Mutations in a minibinder against a Bacteroidota hemerythrin

The binder covered a mostly helical surface of a Bacteroidota hemerythrin, together with a loop near the target's N-terminus. Tyrosine, leucine and methionine side chains lay there among lysines, an arginine and several neutral polar residues.

Target sequence: MIQQNFKPLKKKKMDKDLIVWSEGYSVHIPEIDEQHKKLISLINRLYNAYLNKKHQSEISQIIKEIKEYAFYHFSTEEKLFEKHNYAEKKEHIEIHNGFIDEINQLVKTHESSSLVLTMKTMTFLQRWLTNHILKEDKKYVGKI

Starting binder sequence: QEEEDEEEEEDKEMYKELIKELKELFKEVVRKIKKNGDGEEQIEQLRRNLDELKEAAKNGDPDKFQEVFEKFMEFLQELMEEIIEQ

This is the structural model for those sequences.
Amino acid sequence: MIQQNFKPLKKKKMDKDLIVWSEGYSVHIPEIDEQHKKLISLINRLYNAYLNKKHQSEISQIIKEIKEYAFYHFSTEEKLFEKHNYAEKKEHIEIHNGFIDEINQLVKTHESSSLVLTMKTMTFLQRWLTNHILKEDKKYVGKI
Amino acid sequence: QEEEDEEEEEDKEMYKELIKELKELFKEVVRKIKKNGDGEEQIEQLRRNLDELKEAAKNGDPDKFQEVFEKFMEFLQELMEEIIEQ
Repeated sequence: MIQQNFKPLKKKKMDKDLIVWSEGYSVHIPEIDEQHKKLISLINRLYNAYLNKKHQSEISQIIKEIKEYAFYHFSTEEKLFEKHNYAEKKEHIEIHNGFIDEINQLVKTHESSSLVLTMKTMTFLQRWLTNHILKEDKKYVGKI
Repeated sequence: QEEEDEEEEEDKEMYKELIKELKELFKEVVRKIKKNGDGEEQIEQLRRNLDELKEAAKNGDPDKFQEVFEKFMEFLQELMEEIIEQ
């Protein structure tokens, strides 16, 4: 009989990393990897603010910081796309614009928002960022 | 008290939209798990969590919804990161 030693992990309100960086996220460009790590840390900060029931104004401010840093990060990638004449840059830029449009809508609604809107924002950010890094950004590995 | 009824209906619609988004995330992760092989037990656990979310939303139980939402988000991300490490 194989005994699984699941220590029951009591719900503990310490800082949790929802998304944990690993080398599987890397696109082998140090500046971009550092920016991806920063975006991950901001999303983890939002999740921890949600878990600790922080005031909605703090939640909204973190979301705005994520939006601002994402815009900065996209500008960095798009500059590299231009420098290297990346063949799929138009499609990639359109994906970036789609994120900005959606996060702008979320930021606007969060000024008067409910808890469920915060959960919806978390779901959007987790899915978008991890899929974007692991799918769309991987397409440019070795090409920029 | 009509104002409170309207707010309650908007929250119920947002819960429905959130559950739809969580289902899409579940489907994406299931595809990755199946492509990597093994993981039927983990897929079943995520599916049970989705069912619990739907029931909590139907019952108007936001505390239960949050509890299961957190379990779902954290477990799903752990599974994705195990796949990435492979």

All structures and binding outcomes here came from computation, and none was checked by experiment.

The 86-residue binder met the target through its helices 1 and 3. Each round mutated the parent, meaning the best design so far, and mutations were carried forward only when the variant was predicted to be better. Mutated positions always belong to the binder.

Round 1. M to D at position 80 changed a helix 3 residue that only grazed target T130 and N131. The mutation was predicted to impair binding and was dropped. D80 formed a hydrogen bond to target Q126, while binder M73 lost its backbone hydrogen bond to that residue. The new bond may not have repaid the cost of putting a carboxylate at the interface, away from water.

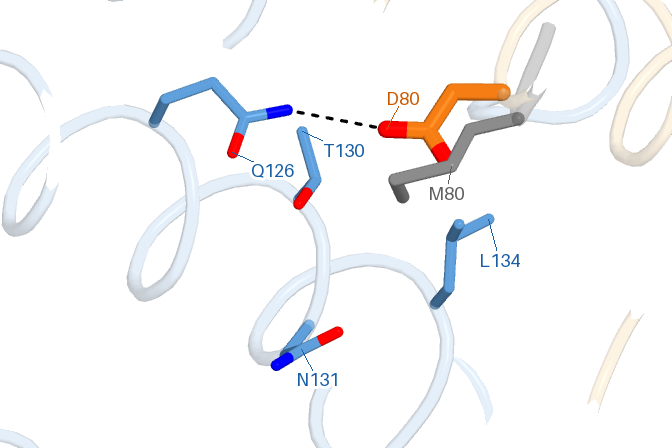
M to D at position 80 near target Q126, T130, N131 and L134, with the old side chain gray, the new one orange and target residues blue. These views use one predicted model apiece and draw its polar contacts as dashes; the text follows the consensus of the predictions, so the two can differ.

Round 2. E to D at position 21 was paired with I to M at position 84. E21, in helix 1, had formed a salt bridge with target K120, and I84, in helix 3, had packed against target G24, Y25 and L134. The pair was expected to enhance affinity, and this variant became the parent. The shorter D21 only brushed target K120 and T123, while M84 kept the isoleucine's partners. Flexible methionine may have fitted that patch better, but neither mutation was tested alone.

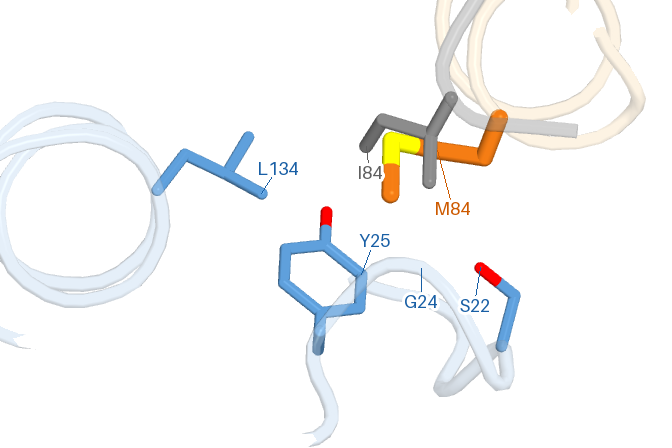
I to M at position 84, beside target G24, Y25 and L134.

Round 3. L to A at position 25 shortened a helix 1 side chain that lay against target R127. Predicted binding was essentially unchanged, so the parent stayed. Alanine still touched R127, suggesting that leucine's extra bulk contributed little.

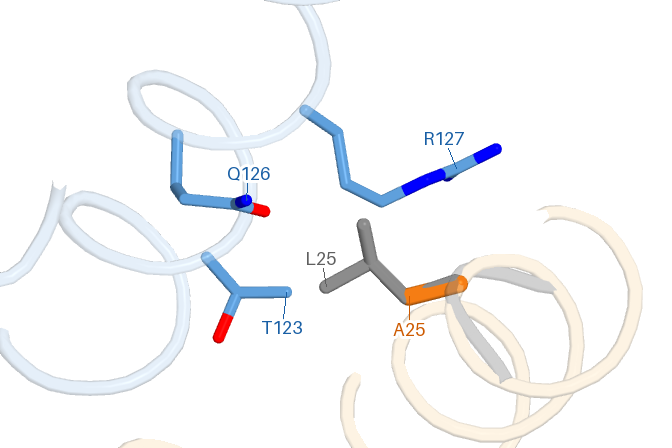
L to A at position 25, with target T123, Q126 and R127.

Round 4. E to S at position 17 replaced a helix 1 glutamate that formed a salt bridge with target K120. The calculation neither favored nor disfavored the mutation, and it was not kept. Serine hydrogen-bonded to the same lysine, so a neutral polar partner apparently sufficed.

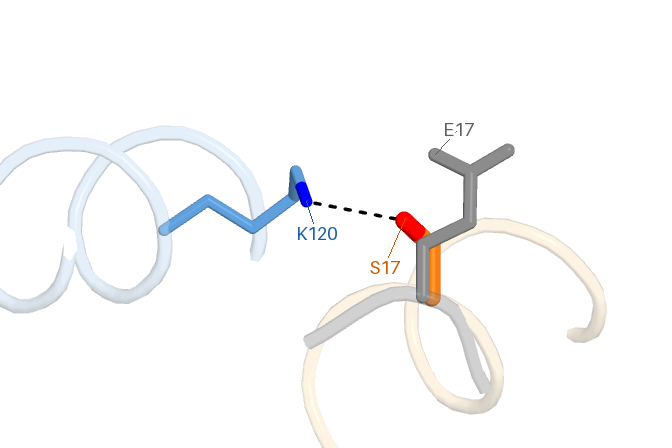
E to S at position 17, next to target K120.

Round 5. L to D at position 18 and E to M at position 28 both altered helix 1. Binder L18 had packed against target M119, K120 and T123. E28 had rested on target R127, forming a salt bridge with it and a hydrogen bond to target N131. The predicted effect was strongly negative, and both were discarded. The variant could not be placed reliably on the target, leaving its contacts unknown. Charging a nonpolar packing site and removing a salt bridge were both plausible causes.

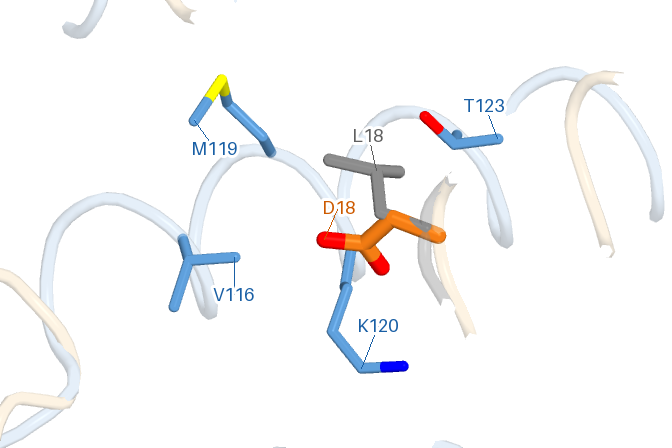
L to D at position 18, overlaid on the parent's pose, with target V116, M119, K120 and T123.

Round 6. M to V at position 14 came with L to H at position 22, again in helix 1. M14 had touched target V116, and L22 had touched target T123. Together they were predicted to weaken binding greatly, and the parent stood. Both new residues kept those partners, but other contacts shifted, and the losses included binder Y15 against target V116 and the hydrogen bond from binder Q66 to target Y50. Polar histidine may have fitted poorly, or valine may have destabilized the helix; the contacts did not settle it.

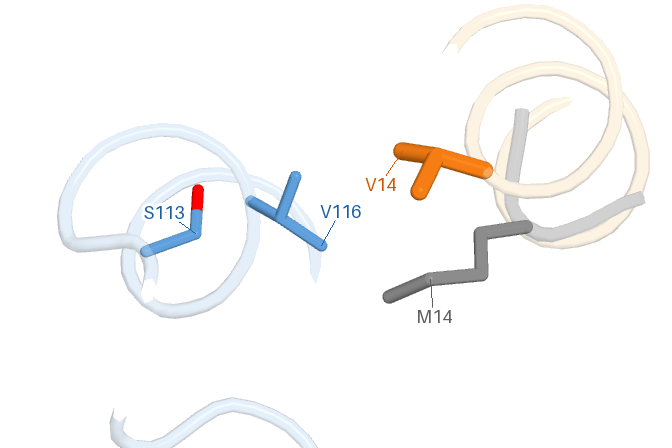
M to V at position 14, near target S113 and V116.

Round 7. M to Y at position 73 and M to V at position 80 both fell in helix 3. M73 had packed against target L18 and Q126, whereas M80 had only skimmed target Y25. The calculation strongly disfavored the pair, which was set aside. Y73 kept the methionine's partners and added a hydrogen bond to target T123, and V80 remained marginal. However, binder L22 lost target T123, and binder Q66 lost its hydrogen bond to target Y50. The rigid ring may have crowded the middle of the interface, although valine could have shared the blame.

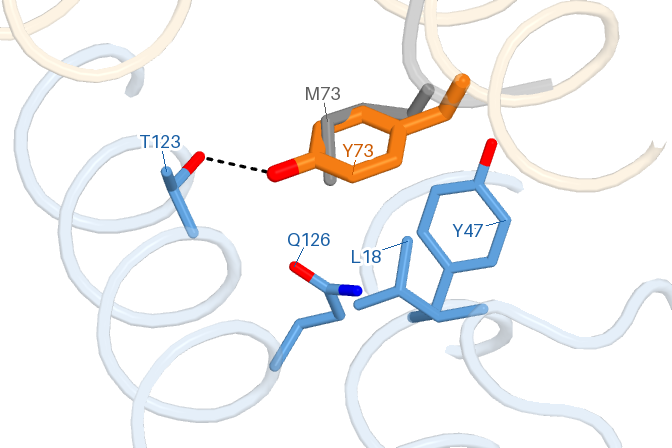
M to Y at position 73, among target L18, Y47, T123 and Q126.

Round 8. Y to I at position 15 was combined with L to H at position 25. These helix 1 residues had contacted target V116 and R127, respectively. Expected affinity stayed about level, and neither was retained. I15 still met V116, and H25 reached target Q126 as well as R127. Together with round 3, this suggested that position 25 accepted quite different side chains.

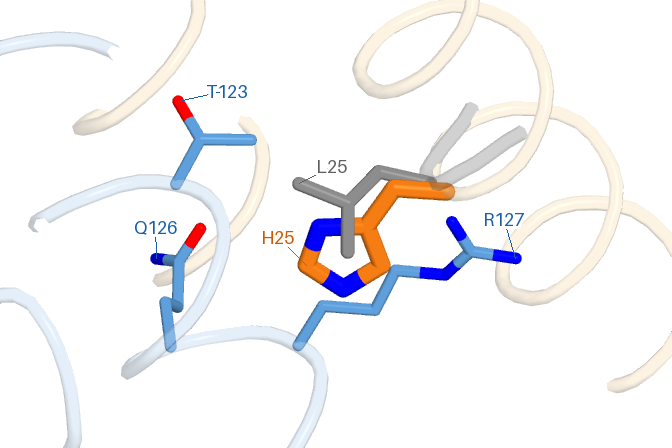
L to H at position 25, beside target T123, Q126 and R127.

Round 9. M to E at position 84 changed the residue that covered target G24, Y25 and L134. It was expected to reduce affinity, so methionine stayed. Glutamate kept Y25 and L134 but lost G24, and it found no salt bridge. This largely nonpolar patch probably suited isoleucine and methionine better than an unpaired charge.

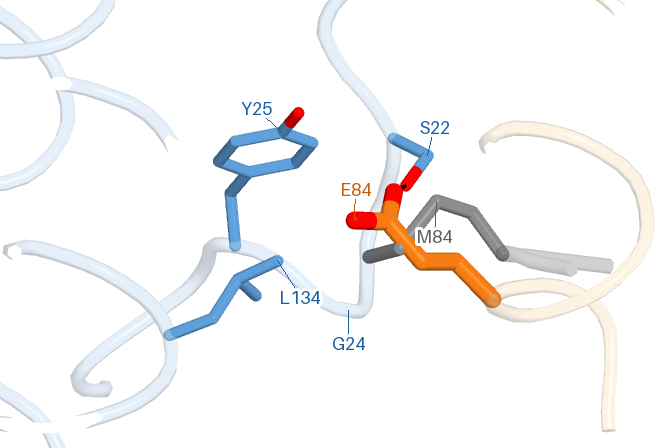
M to E at position 84, with target G24, Y25 and L134.

Round 10. E to I at position 28 replaced, on its own, the glutamate that bonded to target R127 and N131. The predicted effect was negative, and the parent was unchanged. Isoleucine still leaned on R127 but could form neither the salt bridge nor the hydrogen bond. Those polar interactions therefore seemed valuable, and their removal may also have contributed in round 5.

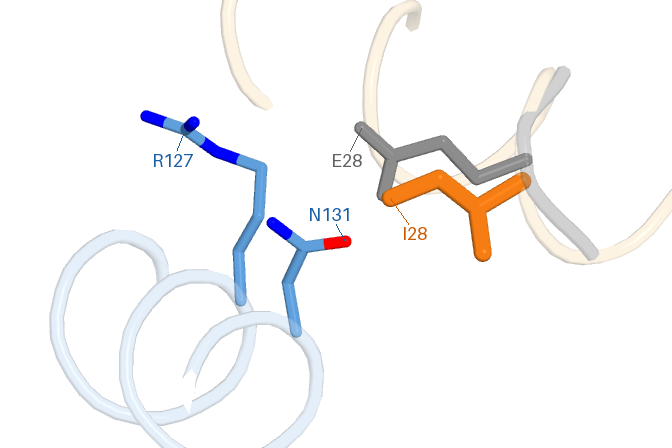
E to I at position 28, facing target R127 and N131.

Round 11. E to T at position 24, in helix 1, accompanied Q to K at position 66, in helix 3. E24 had lain against target R127. Q66 had packed on target Y50 and L115 and hydrogen-bonded to Y50. The pair made no appreciable difference to predicted binding and was not adopted. T24 scarcely reached R127, while K66 lost the hydrogen bond but extended its packing to target M119. That bond appeared dispensable, so its loss alone was unlikely to explain rounds 6 and 7.

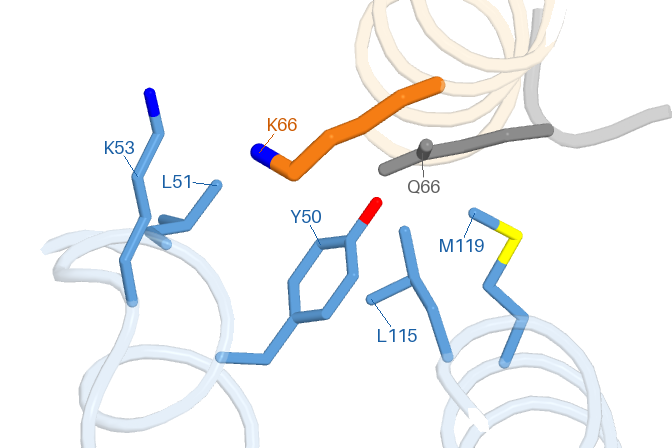
Q to K at position 66, near target Y50, L115 and M119.

Round 12. M to D at position 14 altered the helix 1 residue resting on target V116. The predicted effect was neutral, and methionine remained. Aspartate kept V116 and gained a salt bridge with target K120, which may have offset the loss of nonpolar surface. This tolerance hinted that H22 was the larger problem in round 6, though valine was never tried alone.

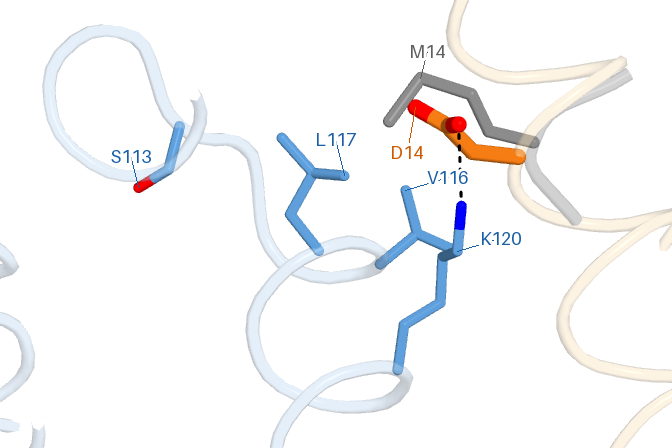
M to D at position 14, with target V116, L117 and K120.

Round 13. E to Y at position 70 replaced a helix 3 residue that hydrogen-bonded to target Y50 and packed against Y50 and L51. The mutation was predicted to weaken binding and was dropped. Tyrosine lay against target K16 and L51 instead, and both it and binder Q66 were out of contact with Y50. The ring was probably too bulky to preserve that arrangement.

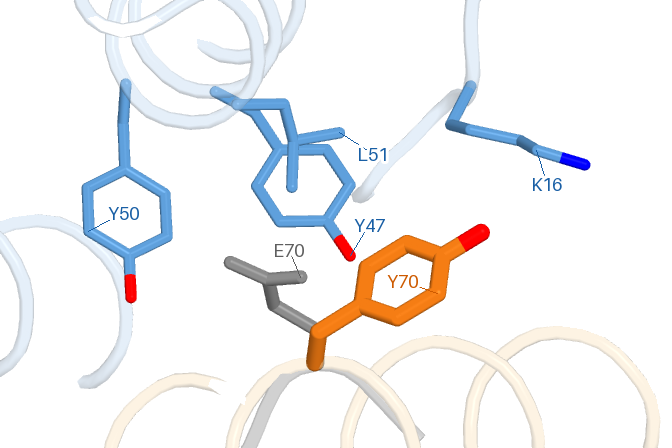
E to Y at position 70, among target K16, Y47, Y50 and L51.

Round 14. E to N at position 70 revisited the same glutamate beside target Y50 and L51. The calculation rated it about equal to the parent, which was kept. Asparagine preserved both the hydrogen bond and the packing. A modestly sized hydrogen-bonding side chain thus seemed to matter more here than a negative charge.

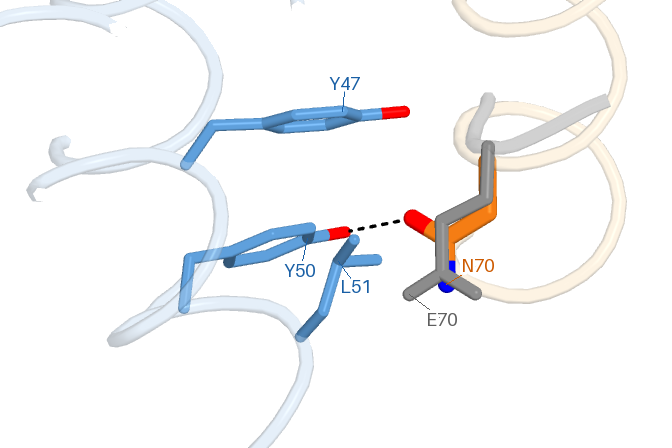
E to N at position 70, beside target Y47, Y50 and L51.

Round 15. E to I at position 82 changed a helix 3 residue with no consistent target contact. It was predicted to improve binding, and the variant became the parent. Isoleucine made no consistent contact either. Elsewhere, binder M73 gained packing on target T123, while binder E28 and E81 lost packing on target R127 and V20, respectively. These shifts did not explain the gain, which may have arisen within the binder itself.

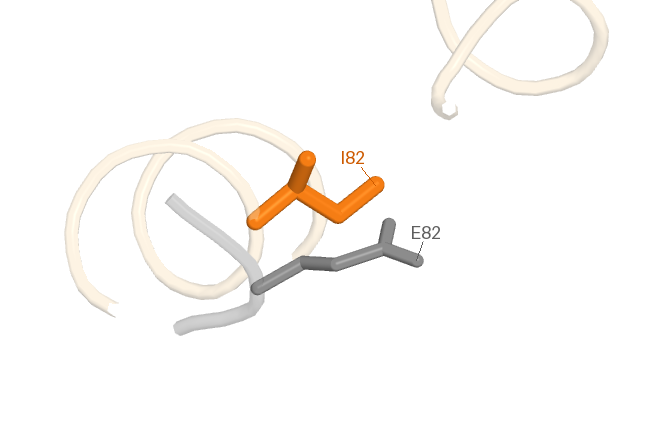
E to I at position 82, with no target residue near enough to be shown.

Round 16. Y to L at position 15 was paired with L to M at position 22. In helix 1, Y15 had touched target V116, and L22 had touched target T123. Binding was predicted to stay much the same, and neither was carried forward. L15 kept V116, while M22 only grazed T123 and binder L18 lost contact with that threonine. As in round 8, position 15 seemed not to need an aromatic ring.

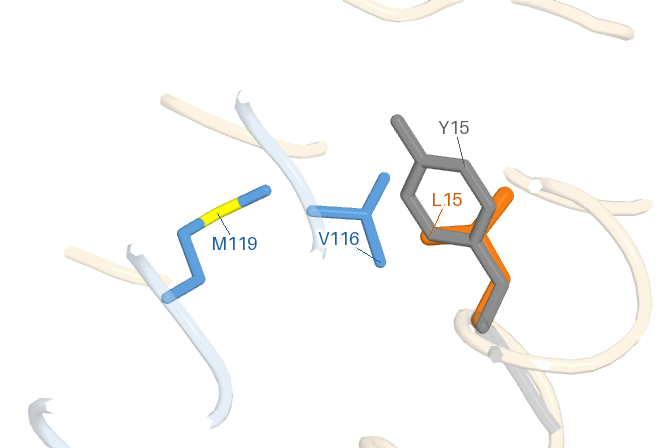
Y to L at position 15, near target V116 and M119.

The best design was the round 15 variant, carrying E to D at position 21, I to M at position 84 and E to I at position 82. It was predicted to bind better than the starting design, and its interface was modelled with confidence. In that model, D21 did form a salt bridge with target K120.

Final binder sequence: QEEEDEEEEEDKEMYKELIKDLKELFKEVVRKIKKNGDGEEQIEQLRRNLDELKEAAKNGDPDKFQEVFEKFMEFLQELMEIIMEQ

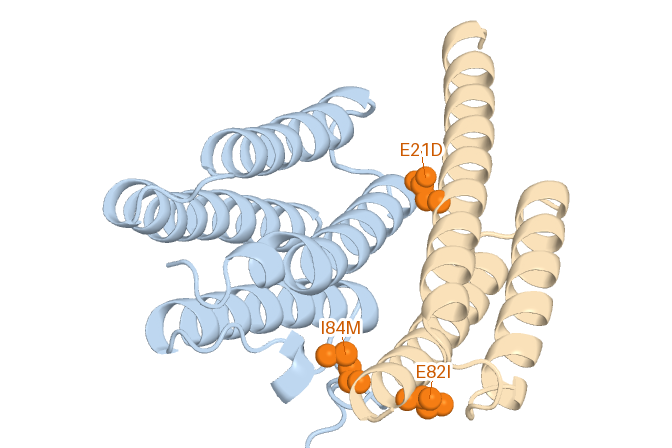
The final complex, with the target pale blue, the binder pale orange and side chains that differ from the start shown as orange spheres.

Overall, the predictions favored nonpolar packing flanked by well-placed polar side chains. Binder L18, L22, F65, F69 and M73 covered the target surface around M119, K120, M122 and T123, although the phenylalanines were never varied and the others changed only in pairs. The clearest preferences were for a nonpolar residue such as methionine at position 84 over target G24, Y25 and L134, glutamate at position 28 for target R127 and N131, and a hydrogen-bonding residue such as glutamate or asparagine at position 70 for target Y50. Isoleucine was preferred to glutamate at position 82, outside the interface. Positions 15, 17, 24, 25 and 66 tolerated the substitutions tried, and position 14 accepted aspartate.

The calculations argued against an acidic residue at position 80 or 84, isoleucine at 28 and tyrosine at 70. Aspartate at 18, histidine at 22 and tyrosine at 73 were also suspect, but each appeared only alongside another mutation. An added hydrogen bond or salt bridge was not in itself enough to raise predicted affinity.